Tuning a minibinder against a SUI1 domain-containing protein

The target, a SUI1 domain-containing protein from Heterotrichida: MSFGNSIVDDLEETTNTTNYVHVRIQKRNKRKCLTLIEGMPTDIDLKKVLKYFKKAFSCNGTIVINPETEEKIIQLTGDNRKEVEKFLKEEYIVPENCVKVHGT

The starting binder, 75 residues long: QSAADLLIDYLKENGIPIREELLSGPKGNRAKLRVFRNKRERIERTSEEGRRLYEAAMAELERLIAEEEAEEASQ

Computed backbone of the complex, before any changes:
């Protein structure tokens, strides 16, 4: 379930962990946008996930690194929020309650 | 052949999505352990065979991960 790090384990409400995958839209102009996926588990090869997304969603994309946090972010062309959410939940990449989809 | 592979085959036969190619790589055993744990409720609900395969796969992965961590510590 939640990460069982016993250092912090008052696990009565593990649903309040903060290990969320965030799926966001970033508008580039009036018609173009990017889908941003942040917080993916580090044990998953993000290059393979990106390759899968490009094929499955018929889009392009890249992986960028946030220079302040050093976190890796997957960027996809277009609004792929629903497709990404479906993937994350159906493949159980994280528990269902750990996927947050944001609007802009 | 491995217990994890047997569980993956079982999941595919029972219509539970699994993309094993995304779970390969240097941390693949850890990814498999985590993903199988996330699927536990669905696997156990399928059948007693699913529950037994789940338990075997988790035990195997925990052992393999422990060996990998010990090897890394000795480097």

The site spans two target loops (P41 to D45 and Y92 to P95) and helical residues including K48, V49, Y52, F87 and E91. The binder meets it with a loop and its second helix. All structures and binding changes here are computational predictions, not measurements. Substitutions are always in the binder, and each variant is built on and compared with the current lead, initially the starting design.

1. Problem: What does A31N do in the second helix? Solution: Predicted affinity falls sharply. Alanine rests against target D43, whereas the asparagine variant cannot be placed reliably. A larger polar side chain, less suited to a helix, may fit poorly here.

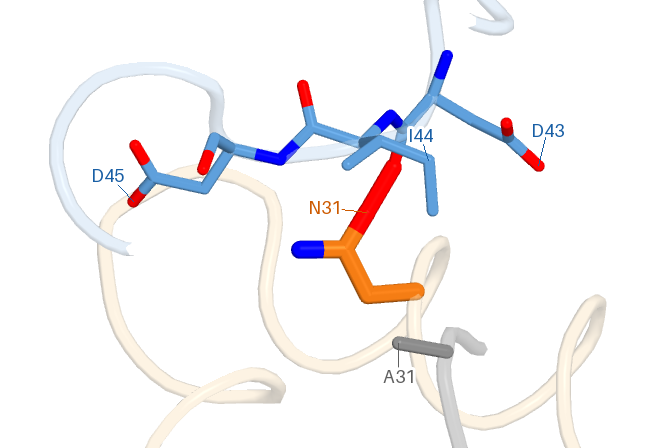
A31N beside target D43, I44 and D45, with the old side chain gray, the new one orange and target residues blue. Here and below, any dashes link polar atoms that lie close in one sampled model; the text counts only contacts that most of the models share.

2. Problem: How do the loop substitutions I18V and L23F fare together? Solution: The variant is predicted to bind more tightly and becomes the current lead. I18 and L23 only graze target E91 and I44, respectively, and neither replacement makes a lasting contact. Binder L22 trades target K48 and V49 for I44 and a backbone hydrogen bond with D45. The benefit may be indirect, and neither substitution can be credited alone.

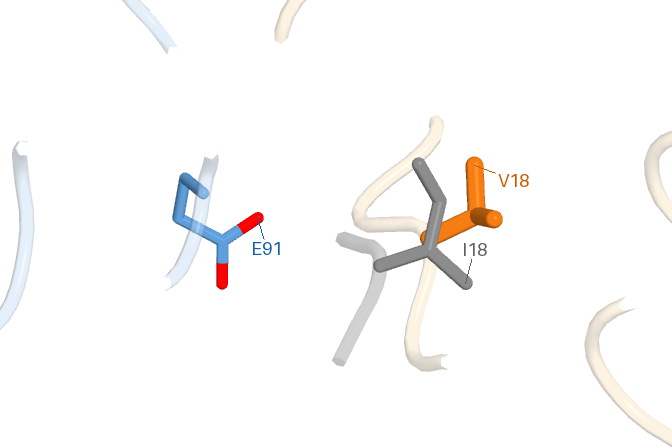
I18V near target E91.

3. Problem: What happens with S24V in the loop and K39P in the helix? Solution: Predicted affinity drops steeply, and no dependable binding arrangement emerges. Valine lacks the hydroxyl with which S24 can hydrogen-bond to target D45. Proline may distort the helix where K39 meets target Y92. Either could be responsible.

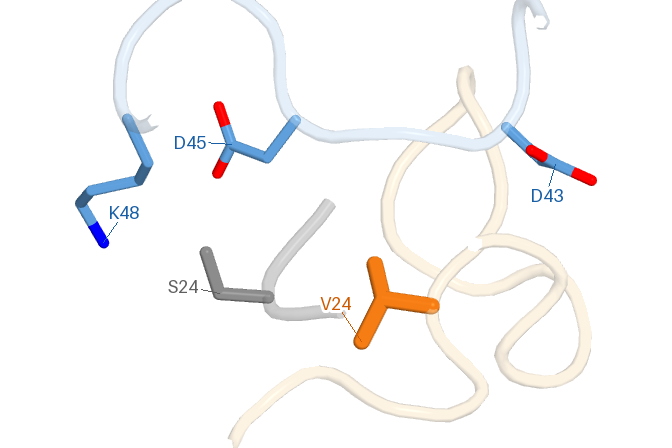
S24V overlaid on the earlier pose, near target D43, D45 and K48.

4. Problem: What about K39A? Solution: Predicted affinity rises greatly, making this the current lead. Alanine still touches target Y92, and binder V35 now joins it, while binder A31 reaches target I44. A small, helix-friendly residue plausibly lets the helix settle closer around the tyrosine.

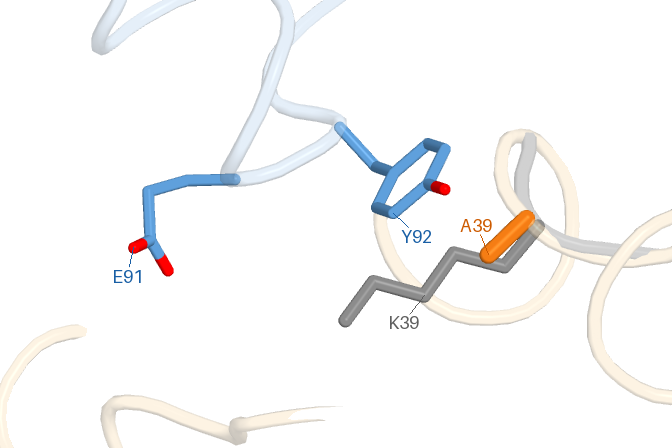
K39A beside target E91 and Y92.

5. Problem: How does G25Y in the loop combine with R42I in the helix? Solution: The pair is predicted to bind much more weakly. Y25 keeps a backbone bond to target D45 and adds packing on target K48, V49, F87 and E91. However, the binder shifts, and its L22 and S24 lose their bonds to D45. Isoleucine touches target Y92 but cannot hydrogen-bond as arginine does. The new packing apparently fails to compensate.

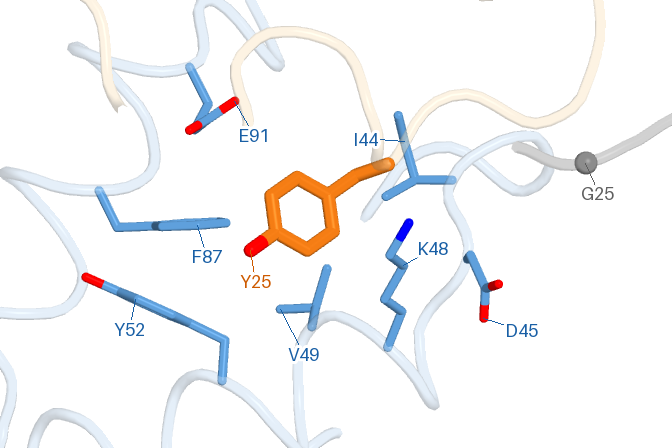
G25Y near target D45, K48, V49, F87 and E91, with the old binder overlaid on the new pose.

6. Problem: What follows from R34N and A39Y, both in the helix? Solution: A large fall in predicted affinity, with the binder's position left uncertain. Neutral asparagine cannot replace the salt bridge from R34 to target D43, and tyrosine may crowd target Y92 where alanine fits. Their effects cannot be separated.

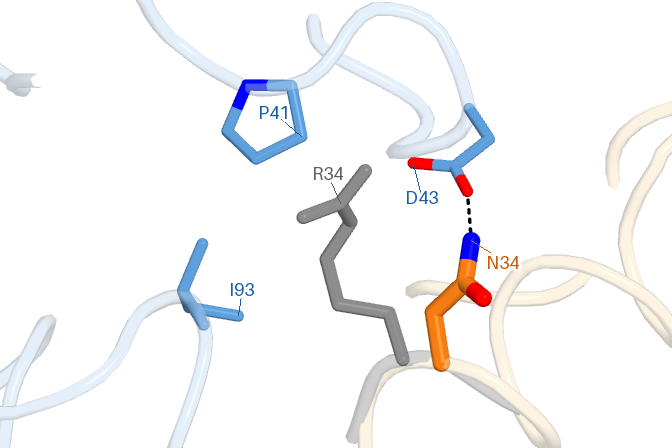
R34N near target P41, D43 and I93.

7. Problem: How does the loop respond to S24Q and G25N? Solution: Predicted affinity falls. S24 hydrogen-bonds to target D45 and K48, and the G25 backbone to D45. In the shifted variant, Q24 packs and bonds at target D43 instead, while N25 has no stable partner. This stretch may need small residues to keep its shape.

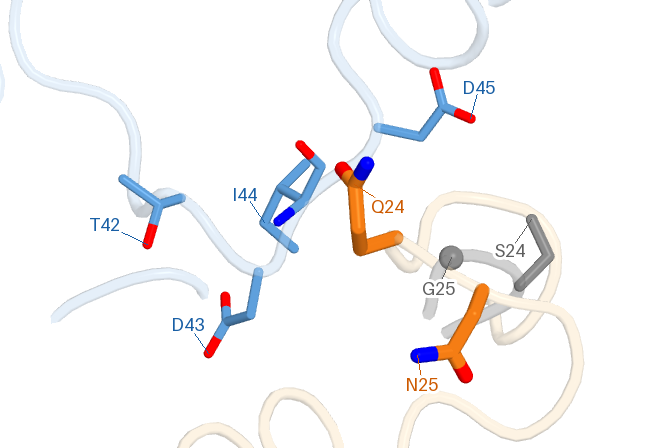
S24Q and G25N near target D43, I44 and D45, with the old binder overlaid on the new pose.

8. Problem: What do E21D and L22F do in the loop? Solution: The variant is predicted to bind more weakly. The shorter aspartate only brushes target K48, on which E21 packs. F22 keeps the backbone bond with target D45 and moves from target I44 to K48, V49, Y52 and F87. Meanwhile the helix loses packing on target D43 and I44, which may outweigh the ring's gains.

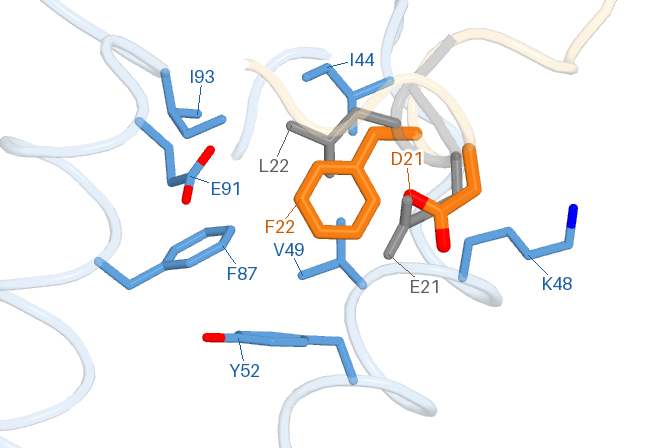
E21D and L22F near target I44, K48, V49, Y52 and F87.

9. Problem: What is the effect of E21F? Solution: Predicted affinity is essentially unchanged, so the current lead stays. Glutamate touches target K48, and phenylalanine extends that contact to target V49, Y52 and F87. This largely nonpolar patch suits a ring, but binder A31 and R34 lose packing on target I44 and D43, perhaps cancelling the gain.

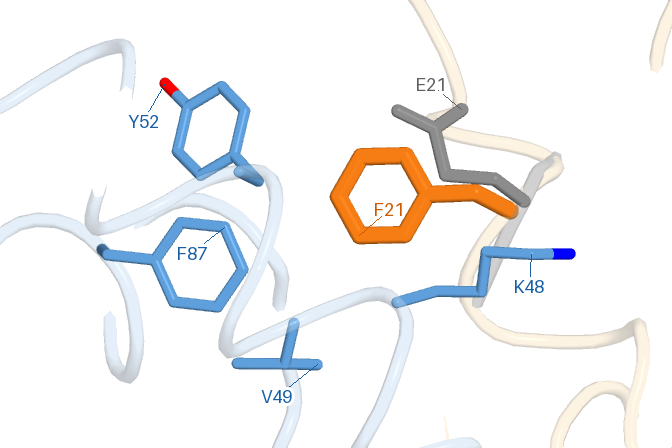
E21F against target K48, V49, Y52 and F87.

10. Problem: What comes of L22T with A31D? Solution: Predicted binding is far weaker. Threonine loses leucine's packing on target I44 and backbone bond with D45, and only skims target K48. Where A31 lies against target D43 and I44, aspartate brings a negative charge close to D43. Repulsion is a likely contributor, though the pose also moves and neither substitution is tested alone.

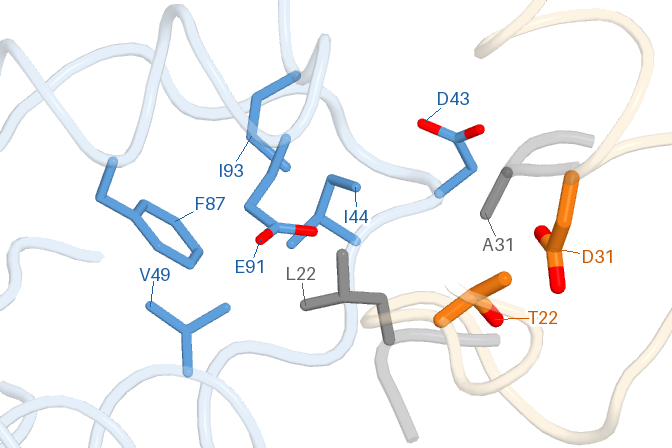
L22T and A31D near target D43, I44, V49 and F87.

11. Problem: What does E20P do in the loop? Solution: Predicted affinity rises, and the variant takes over as the current lead. Neither residue has a lasting target contact, so proline may act by restricting the loop's shape. The binder repositions: its I16 and V18 reach target Y92, and its R19 backbone bonds to target E91. Binder R19, E21 and L22 give up contacts with target Y52, K48 and D45, respectively.

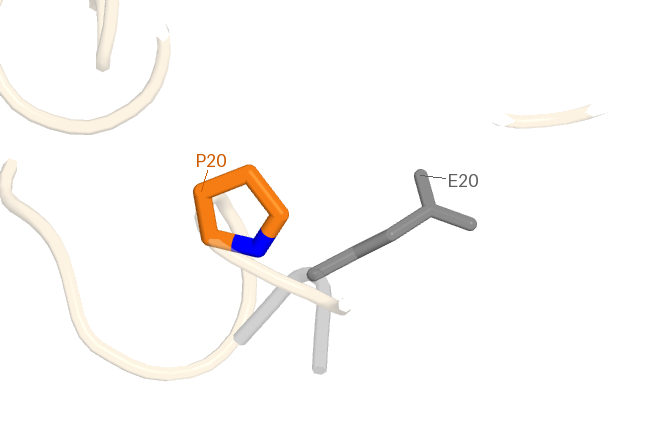
E20P with the old binder overlaid on the new pose and no target residue close enough to draw.

12. Problem: How do S24Y and A39F fare? Solution: Predicted affinity falls a long way, and no trustworthy complex is found. S24 bonds to target K48 through its backbone, and A39 sits against target Y92. Both positions may be too cramped for rings, though this pair cannot show which matters more.

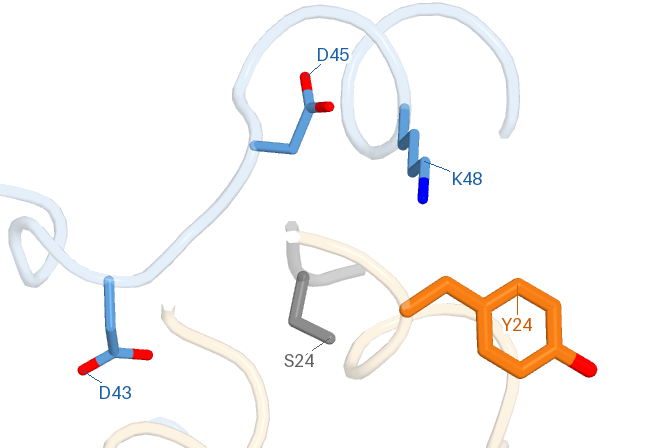
S24Y overlaid on the earlier pose, near target D43, D45 and K48.

13. Problem: What happens with R19S in the loop? Solution: The variant is predicted to bind about as tightly, and is not carried forward. Serine loses arginine's salt bridge with target E91 but keeps the backbone hydrogen bond to it. The charge pairing therefore seems dispensable.

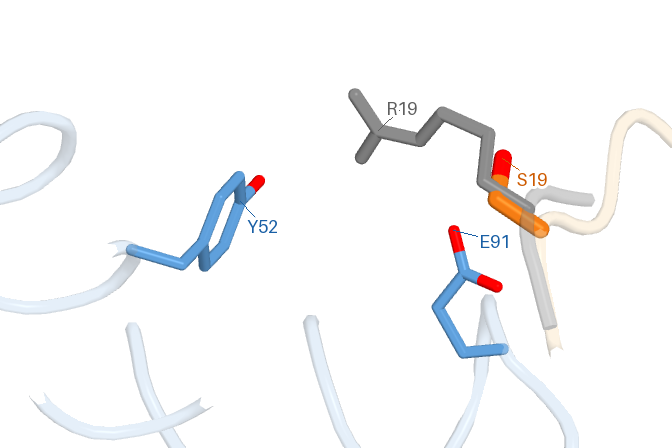
R19S near target Y52 and E91.

14. Problem: What about F23K, further along the loop? Solution: Predicted affinity drops sharply. In the current lead, F23 now covers target V49, Y52, F87 and E91 and shares a backbone bond with target D45. Lysine instead touches target I44 and I93 and forms a salt bridge with E91, apparently a poor exchange for nonpolar packing and the backbone bond.

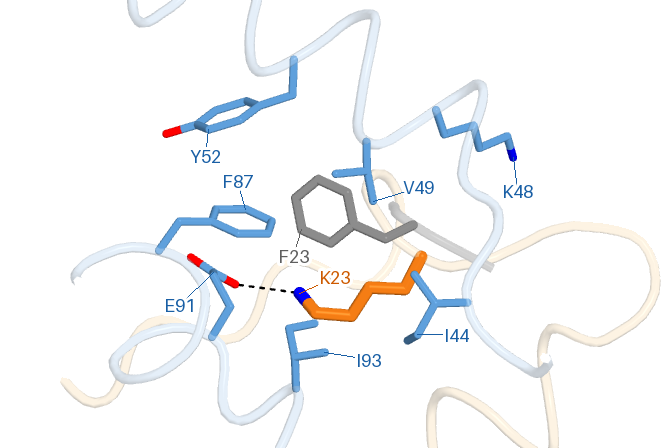
F23K among target I44, V49, Y52, F87, E91 and I93.

15. Problem: How does the helix take N38P? Solution: The variant is predicted to bind far more weakly. Asparagine hydrogen-bonds to the backbone of target Y92 and I93 and lies against Y92, V94 and P95. Proline retains only the packing on Y92. It has no hydrogen-bond donor and may also bend the helix.

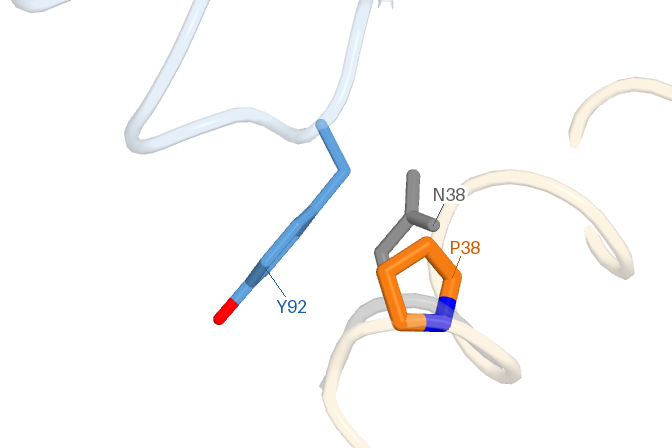
N38P beside target Y92, with the old binder overlaid on the new pose.

16. Problem: What does S24H do? Solution: Predicted affinity falls steeply. Histidine touches target I44, but serine's backbone bond to target K48 disappears, as do the bonds from binder R19 and R34 to target E91 and I93. This single substitution supports the inference that position 24 needs a small residue.

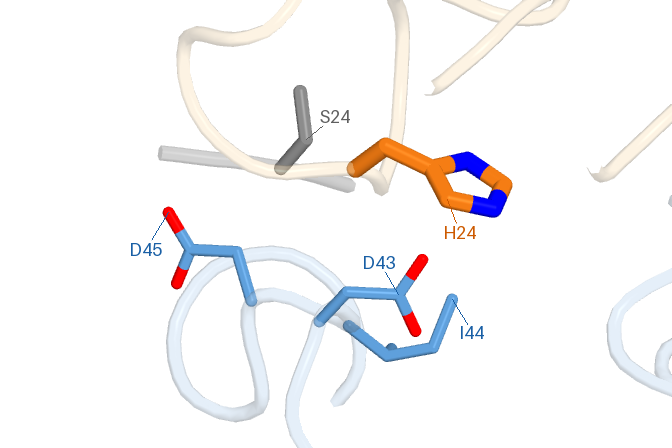
S24H near target D43, I44 and D45.

17. Problem: What results from A31Q with R34Y? Solution: Much weaker predicted binding. A31 now only grazes target D43, and glutamine adds packing on target I44. R34 lies along target P41, D43 and I44, forms the D43 salt bridge and bonds to the target's I93 backbone, whereas tyrosine merely brushes target D43 and Y92. Losing arginine is the likelier cause, although Q31 may contribute.

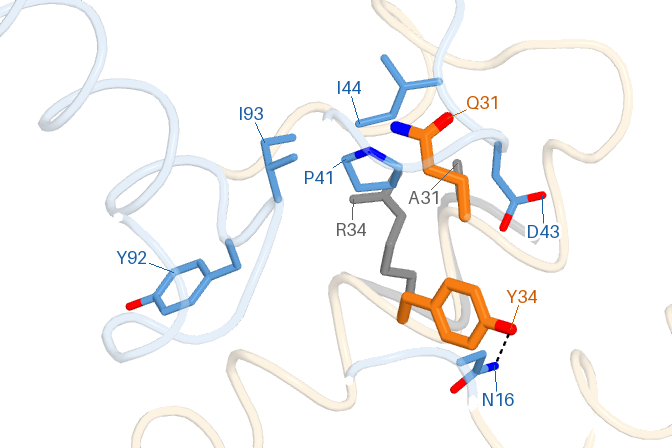
A31Q and R34Y near target P41, D43, I44, Y92 and I93.

18. Problem: How does R34Y fare alongside L22Y? Solution: Predicted affinity falls greatly. Position 22 stays marginal, with leucine skimming target K48 and tyrosine skimming K48 and E91. Y34 hardly reaches target D43 and loses arginine's packing, salt bridge and hydrogen bond. That shared loss points to R34, though no variant changes it alone.

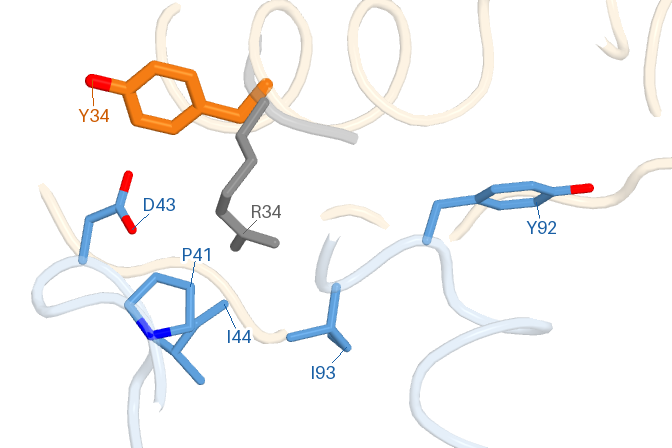
R34Y near target P41, D43, I44, Y92 and I93.

The best design overall is variant 11, carrying I18V, E20P, L23F and K39A: QSAADLLIDYLKENGIPVRPELFSGPKGNRAKLRVFRNARERIERTSEEGRRLYEAAMAELERLIAEEEAEEASQ

It is predicted to bind much more tightly than the starting design, with a confidently modelled interface.

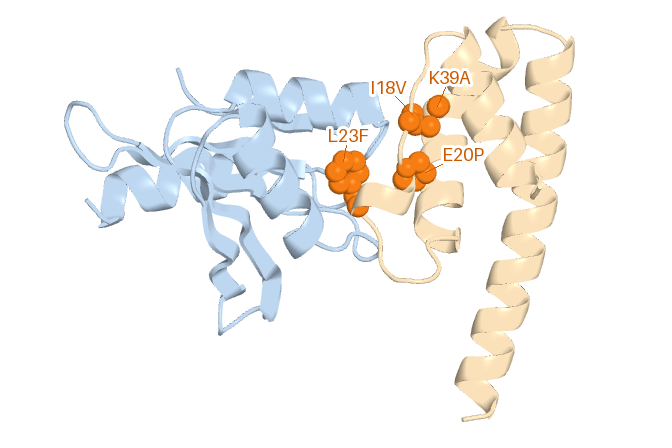
The final complex, with the target pale blue, the binder pale orange and side chains that differ from the start as orange spheres.

What does this target want from a binder? The predictions favor an aromatic ring at binder position 23, covering target V49, Y52 and F87. On the helix, they favor arginine at 34 to pair with target D43, and asparagine at 38 to bond with the backbone of target Y92 and I93. Alanine at 39 suits the close approach to target Y92, which binder I16, V18, V35 and R42 also contact. Proline is favored at loop position 20, as are small residues at 24, 31 and possibly 25, while position 19 can spare its charge.

The predictions argue against proline in the contacting helix, lysine at 23 and, less certainly, rings at 34 or 39 and negative charge facing target D43. Extra loop packing brings no predicted gain in the variants where the helix loses contacts in return.